Side-chain swaps in a nanobody against an AlpA family regulator

The target was an AlpA family transcriptional regulator from Acinetobacter.

Target sequence, possibly a single domain: MRKLRLTKKEVCYMLSIKADKLRKLIIEDETFPRPIKDGQNRQSPVYFDLNAIEAWWQSRLENSLNNYV

Starting nanobody, numbered sequentially along the chain: DVQLVESGGGLVQAGGSLRLSCAASGFTVSEAPMYWGRQAPGKGREWVSFILPGGAFIAYASSVKGRFTISRDNAKNTLYLQMNNLKPEDTALYYCAKVDDFSSSGIRPSWGQGTQVTVSS

Predicted structure:
């Protein structure tokens, strides 16, 4: 069974980016999946839904291919 | 410089199999998002399969799921696409791509020149 949620480090590895790029994606790209807090405190760890990351990547790929001939 | 050289295309009868290769230089295939795309005559480009670093996430377009398998050989720095049970609608120029960068506006790829796959009935 595949992992359903990812840490920030795992998202960075998955997308081949560094932490600063991930932070910018979260802050500046409204289409990028929102982090999910695992707890109610401001210092609770955040995770990302695997399916959301996959769907976002597929959408980016499809949009890029539709814009190229 | 990034270079991608596809090979393994050809003419094959429906139901047959081909394995495409994409020899890469200028980067390490295991460390970049990569995909296979194709373009049939008179149609736009479509993605076929992609693989993310580490091989933990692989996906296929619905039209090829169950028939095509993406893989890589890190020792040879090569990406593969195994195509089984080929159909005439799979006829296209197949190309591999490395994702150079991405943003809210899209993906910026480097492409190979492609290898032709023609499936006869």
């Amino acid at each position: 069974m595949r992992k359903l949620r990812l840490t920030k480090k795992e998202v960075c590895y998955m997308l081949s980016i560094k932490a600063d790029k991930l932070r910018k994606l979260i802050i500046e790209d409204e289409t990028f999946p929102r982090p999910i807090k695992d707890g109610q405190n401001r210092q609770s760890p955040v995770y990302f839904d695997l399916n959301a990351i996959e769907a976002w990547w597929q959408s980016r790929l499809e949009n890029s291919l539709n814009n190229y001939v | 410089d990034v270079q991608l050289v596809e090979s393994g295309g050809g003419l094959v009868q429906a139901g047959g199999s081909l394995r495409l290769s994409c020899a890469a230089s200028g980067f390490t295939v295991s460390e970049a998002p990569m995909y296979w795309g194709r373009q049939a005559p008179g149609k736009g480009r479509e993605w076929v399969s992609f693989i993310l670093p580490g091989g933990a996430f692989i996906a296929y377009a619905s039209s090829v799921k169950g028939r095509f398998t993406i893989s890589r050989d890190n020792a040879k720095n090569t990406l593969y696409l195994q195509m089984n049970n080929l159909k005439p609608e799979d006829t296209a120029l197949y190309y591999c791509a490395k994702v150079d960068d991405f943003s809210s506006s899209g993906i910026r790829p480097s492409w190979g020149q492609g290898t032709q796959v023609t499936v006869s009935s």

All structures and binding effects described here were predicted, and nothing was measured.

The first trial was Leu52Phe/Ile58Thr, both in the binder's CDR2 loop. The starting nanobody had no reliable placement on the target, so neither old residue had contacts to go by. The double swap scored level with the start and was not kept. Its placement was also uncertain, which left no structural basis for judging either the added ring or the smaller, more polar threonine.

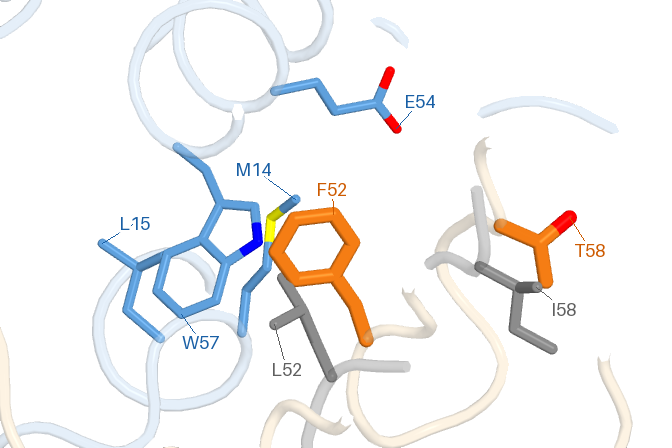
Leu52Phe/Ile58Thr is shown with old side chains in gray, new ones in orange, and target Met14, Leu15, Glu54 and Trp57 in blue. Each close-up shows one of several predicted models, with close polar atoms joined by dashes; the description keeps to bonds found in a majority of the models.

Trial 2 made Leu52Phe alone, again with no known partners for the leucine. It roughly tied with the parent sequence, meaning the best design so far, which therefore stayed unchanged. A larger hydrophobic side chain here was not enough to settle the nanobody on a site.

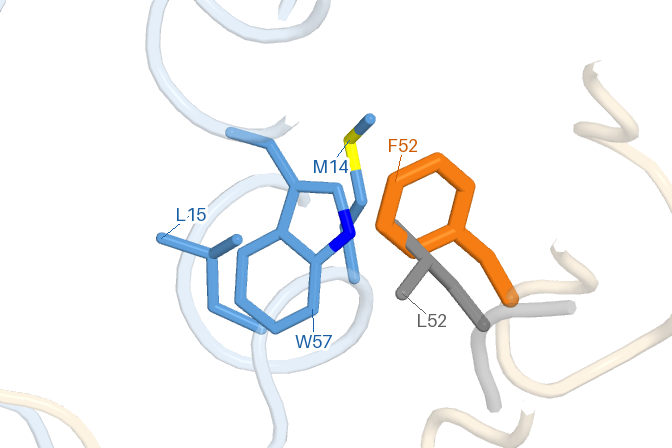
Leu52Phe is shown with target Met14, Leu15 and Trp57.

Trial 3 moved to CDR1 with Pro33Ile, replacing a proline whose contacts were likewise undefined. This scored above the parent sequence and was carried forward. The nanobody now had a credible placement, with its Ile33 against target Leu15 and Trp57. Isoleucine probably supplied a hydrophobic anchor on that patch, although freeing the backbone from proline's ring may also have helped.

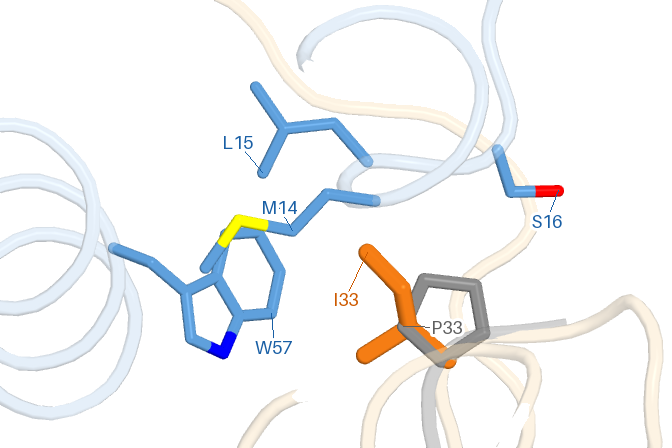
Pro33Ile is shown with target Met14, Leu15, Ser16 and Trp57.

Trial 4 was Phe102Tyr in CDR3. The phenylalanine sat among target Leu15, Ile17, Leu25, Trp56 and Trp57, and its backbone hydrogen-bonded to target Lys21. The swap scored below the parent sequence, and the nanobody could no longer be placed reliably. Tyrosine adds only a hydroxyl, but in so nonpolar a pocket that group may have lacked both room and a hydrogen-bond partner.

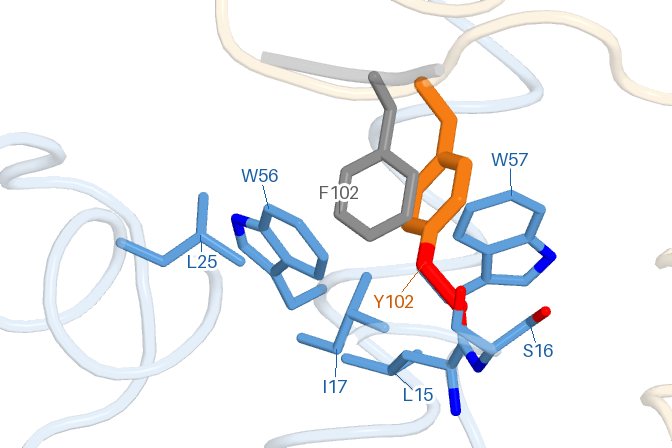
Phe102Tyr is shown with target Leu15, Ile17, Leu25, Trp56 and Trp57.

In trial 5, Gly106Ser changed a CDR3 glycine that only grazed target Ser64. The result fell far below the parent sequence. No dependable complex remained, and the faint original contact did not explain so large a loss. Glycine can adopt backbone angles that other residues resist, so the loop may have needed it for its shape.

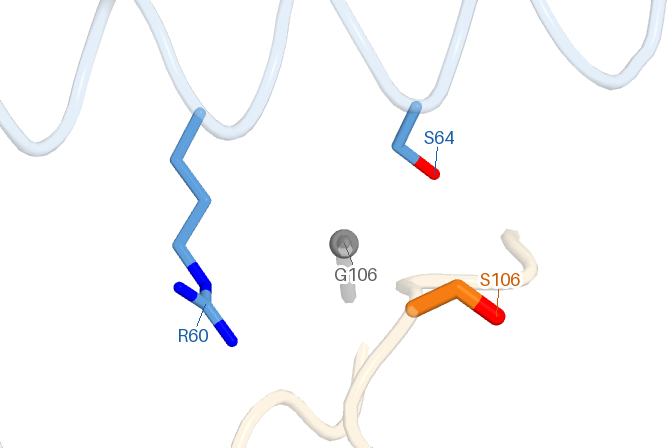
Gly106Ser is shown with target Arg60 and Ser64.

Trial 6 combined two CDR1 swaps, Glu31Asp/Ile33Pro. The backbone of binder Glu31 had hydrogen-bonded to target Ser16, while Ile33 lay against target Leu15 and Trp57. The pair scored below the parent sequence, and the placement became uncertain again. Given trial 3, the returning proline was the likelier cause, though the shorter aspartate was never tested alone.

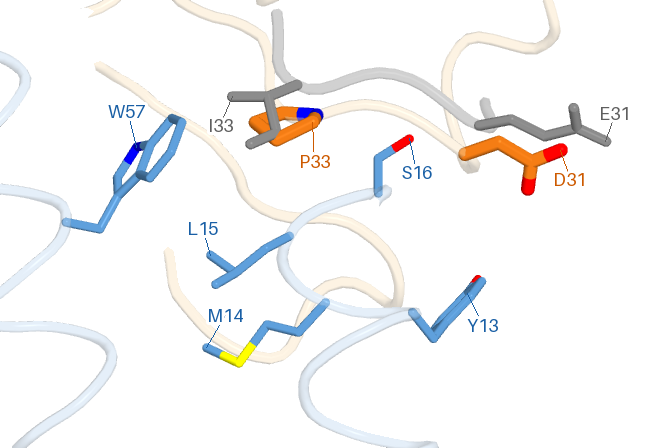
Glu31Asp/Ile33Pro is shown with target Tyr13, Met14, Leu15, Ser16 and Trp57.

Trial 7, Ser103Met, replaced a CDR3 serine in marginal contact with target Arg60. It scored far below the parent sequence and gave no trustworthy arrangement to inspect. One possibility was that the long methionine disturbed the seating of the binder's neighboring Phe102.

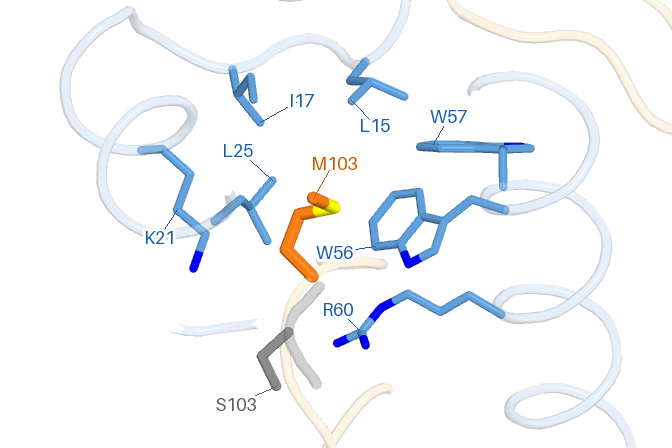
Ser103Met is shown with target Leu15, Ile17, Lys21, Leu25, Trp56, Trp57 and Arg60.

Trial 8 was Phe50Ser, removing a CDR2 ring that rested on target Trp57, Gln58 and Leu61. It came out level with the parent sequence, so Phe50 stayed. Serine reached only Leu61. Elsewhere, binder Phe57 picked up target Trp57, while binder Tyr35 left Leu61 and binder Ile107 lost its backbone hydrogen bond to target Ser64. The new aromatic contact may have offset these losses.

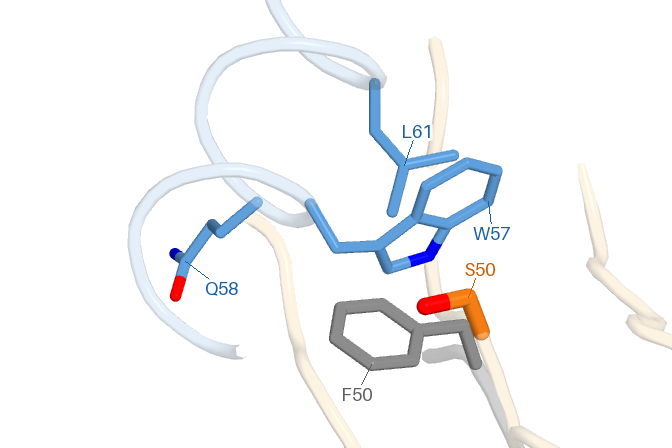
Phe50Ser is shown with target Trp57, Gln58 and Leu61.

Trial 9 made Pro53Ala/Phe57Tyr in CDR2, where the proline touched target Tyr13 and Met14 and the phenylalanine touched target Glu54. Scoring above the parent sequence, this design took its place. Binder Ala53 contacted target Met14 and formed a backbone-to-backbone hydrogen bond with it, and binder Tyr57 lay against target Met14 and Leu50. The backbone bond from binder Gly54 to target Tyr13 disappeared, as did the contact of binder Phe102 with target Leu25. Alanine has the backbone NH that proline lacks, which plausibly allowed the new bond, but either swap could have produced the gain.

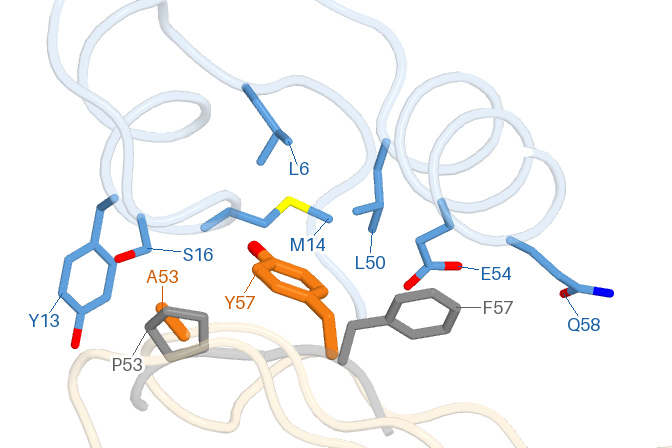
Pro53Ala/Phe57Tyr is shown with target Tyr13, Met14, Leu50 and Glu54.

Trial 10 repeated Leu52Phe, with the leucine now touching target Met14 and Trp57. The swap scored above the parent sequence and was kept. Phenylalanine held both partners and also reached target Leu15 and Glu54, although binder Ala53 and Ile107 lost their packing against target Met14 and Ser64, respectively. The ring seemed to cover the hydrophobic patch more fully. Since the same swap had been neutral in trial 2, its value probably depended on the intervening swaps having positioned the loops.

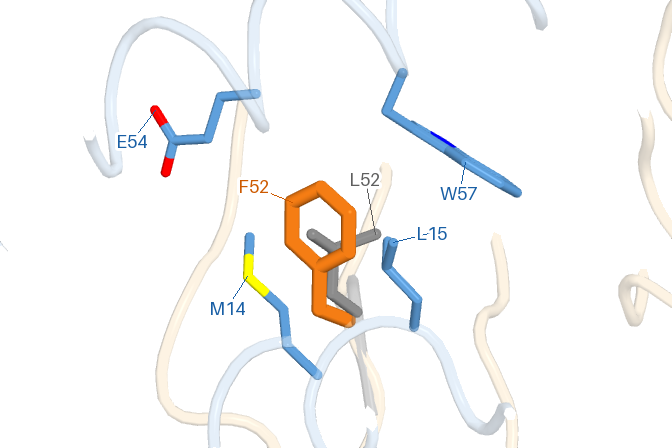
Leu52Phe is shown with target Met14, Leu15, Glu54 and Trp57.

Trial 11 was Phe102Ile/Ile107Glu in CDR3. Phe102 contacted target Leu15, Ile17 and Trp56, and Ile107 contacted target Trp57, Arg60 and Leu61. Their backbones hydrogen-bonded to target Lys21 and Ser64, respectively. This variant landed far below the parent sequence. Ile102 kept those hydrophobic neighbors and added Trp57, with its backbone bond moving to Arg60, but Glu107 merely brushed target Ser64 and Tyr68. Binder Ser104 also left target Asp29, while binder Ala53 met target Ser16. Putting a charge on a largely hydrophobic surface was a likely cost, though it could not be separated from losing the ring.

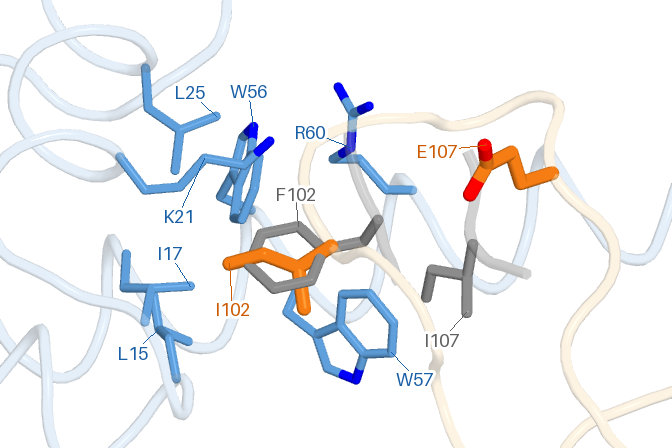
Phe102Ile/Ile107Glu is shown with target Leu15, Ile17, Lys21, Trp56, Trp57 and Arg60.

Ala53Pro/Ser104Lys followed in trial 12. Binder Ala53 had its backbone bond with target Met14, and Ser104 in CDR3 touched target Asp29 and bonded through its backbone to target Arg60. Together the swaps scored below the parent sequence. Lysine preserved the serine's contacts. Proline lay against target Tyr13 and Met14 without the Met14 bond, binder Gly54 regained its bond to Tyr13, and binder Phe52 lost target Leu15 and Glu54. That pointed toward the proline, without clearing the lysine.

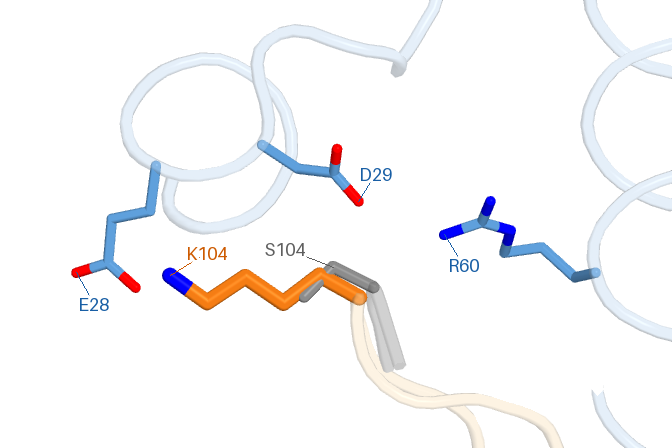
Ser104Lys is shown with target Glu28, Asp29 and Arg60.

Trial 13 introduced Tyr35Ile/Arg108His. The CDR1 tyrosine touched target Leu61, whereas the CDR3 arginine had no consistent partner on the target. The design scored above the parent sequence, and both swaps were carried forward. Ile35 still met Leu61, His108 made no lasting contact, and binder Phe50 gained contact with Leu61. A more compact side chain at 35 may have let the binder fit better around that leucine, but an indirect effect of His108 remained possible.

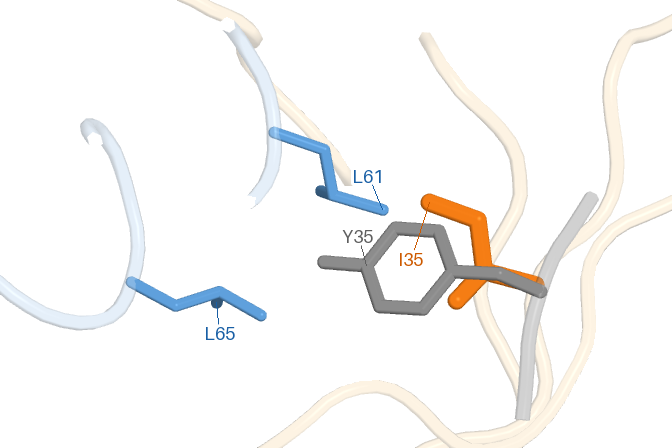
Tyr35Ile is shown with target Leu61 and Leu65.

Trial 14 was Ser103Asp, at the serine that skimmed target Arg60. It scored on a par with the parent sequence and was not adopted. Asp103 made a backbone hydrogen bond to Arg60 and binder Phe102 leaned on target Lys21, while binder Ser104 lost target Asp29. These changes may have canceled out. Set beside trial 7, this suggested that the position accepted short polar residues more readily than a long hydrophobic one.

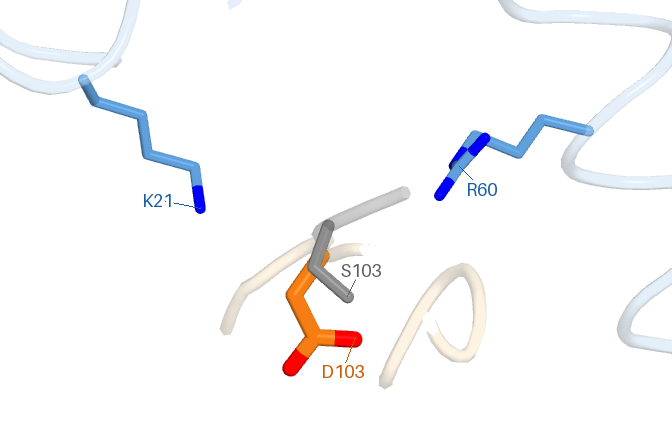
Ser103Asp is shown with target Lys21 and Arg60.

In trial 15, Ile35Tyr/Ala53Ser replaced the isoleucine on target Leu61 and the alanine bonded to target Met14. The combination came in below the parent sequence. Tyr35 still touched Leu61, and Ser53 kept the Met14 bond, nestled against that residue and added a hydrogen bond to the backbone of target Tyr13. Binder Arg45 also reached target Tyr68. The contacts did not explain the drop, though a poorer fit for tyrosine would agree with trial 13, and burying a serine hydroxyl can carry its own cost.

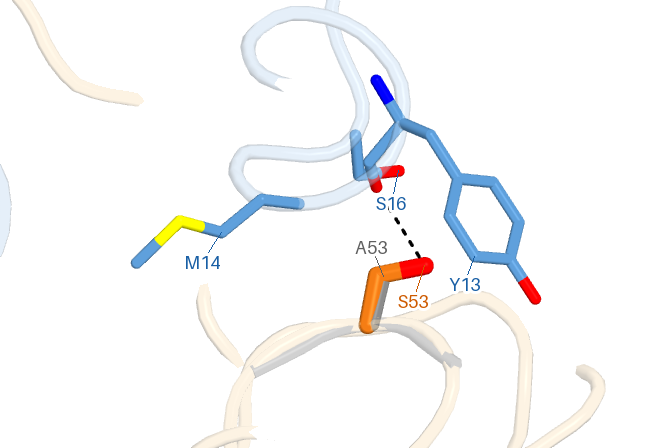
Ala53Ser is shown with target Tyr13, Met14 and Ser16.

Trial 16 tested Ile58Thr alone, at a CDR2 position with no persistent target contact. It scored about even with the parent sequence, which was retained. Threonine found no partner either, so the position probably lay outside the interface.

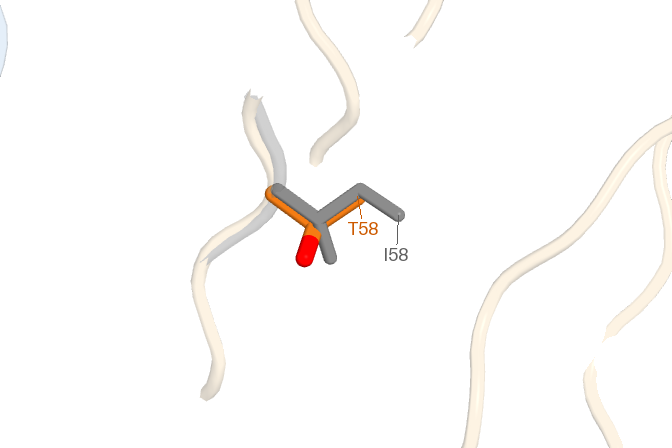
Ile58Thr is shown with no target residue near enough to draw.

Trial 17 was Phe52Ile/Tyr57Phe. Binder Phe52 covered target Met14, Leu15, Glu54 and Trp57, and binder Tyr57 touched target Met14 and Leu50. The pair scored far below the parent sequence. Ile52 reached only Met14 and Trp57, much as leucine had, and Phe57 traded Leu50 for Glu54. Binder Ala53 also lost its backbone bond with Met14. The two original side chains may have jointly held CDR2 in place, but their shares of the loss were not resolved.

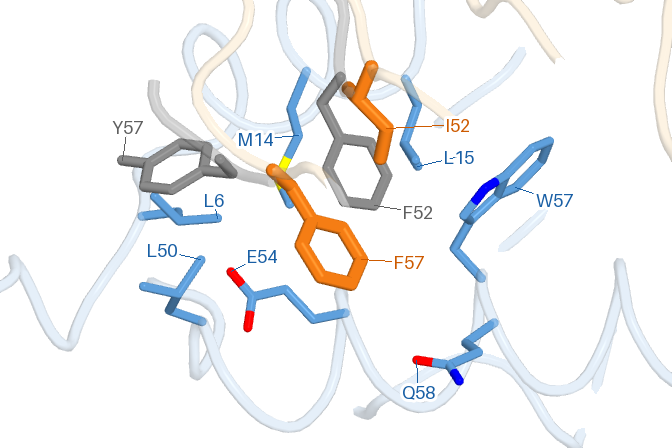
Phe52Ile/Tyr57Phe is shown with target Met14, Leu15, Leu50, Glu54 and Trp57.

Trial 18 made Ile35Pro, at the isoleucine resting on target Leu61. This scored far below the parent sequence. Proline hardly reached Leu61, and the binder's framework Trp47 lost target Leu65. Position 35 normally lies in a beta strand, so proline may have distorted the scaffold as well as removing a contact.

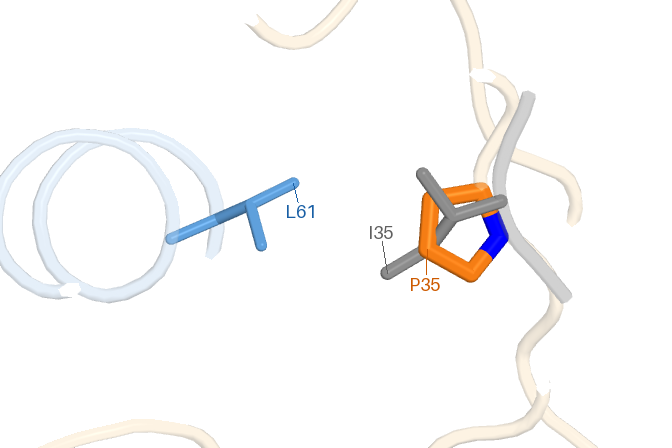
Ile35Pro is shown with target Leu61.

The best design overall was the one from trial 13, carrying Pro33Ile/Tyr35Ile/Leu52Phe/Pro53Ala/Phe57Tyr/Arg108His. It scored far above the start, and its interface was predicted with confidence.

Final sequence: DVQLVESGGGLVQAGGSLRLSCAASGFTVSEAIMIWGRQAPGKGREWVSFIFAGGAYIAYASSVKGRFTISRDNAKNTLYLQMNNLKPEDTALYYCAKVDDFSSSGIHPSWGQGTQVTVSS

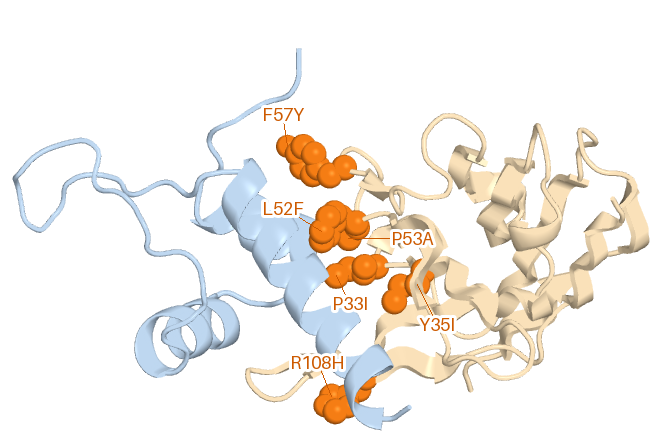
The final complex is shown with the target in pale blue, the binder in pale orange and the side chains that differ from the start as orange spheres.

For this target, the predictions favored hydrophobic coverage of the surface around its Met14, Leu15, Trp57 and Leu61. On the binder, single swaps supported isoleucine at 33, phenylalanine at 52 once the nanobody was seated, and phenylalanine over tyrosine at 102. Paired swaps gave less direct support for a compact hydrophobic residue at 35, alanine at 53 with its backbone free to bond, tyrosine at 57 and isoleucine at 107. Binder Trp47, Phe50 and Val99 completed the modelled packing, though Phe50 was replaceable when tested. The polar links included a salt bridge from binder Asp101 to target Lys21 and a hydrogen bond from binder Trp47 to target Glu62, neither probed by a swap, along with backbone bonds from binder positions 31, 102, 104 and 107.

The predictions also favored keeping glycine at binder position 106 and a short polar residue at 103, even though both scarcely met the target. They disfavored designs with proline at 33, 35 or 53, an added hydroxyl at 102, methionine at 103 or glutamate at 107, with the caveat that the swaps at 53 and 107 were only seen alongside others.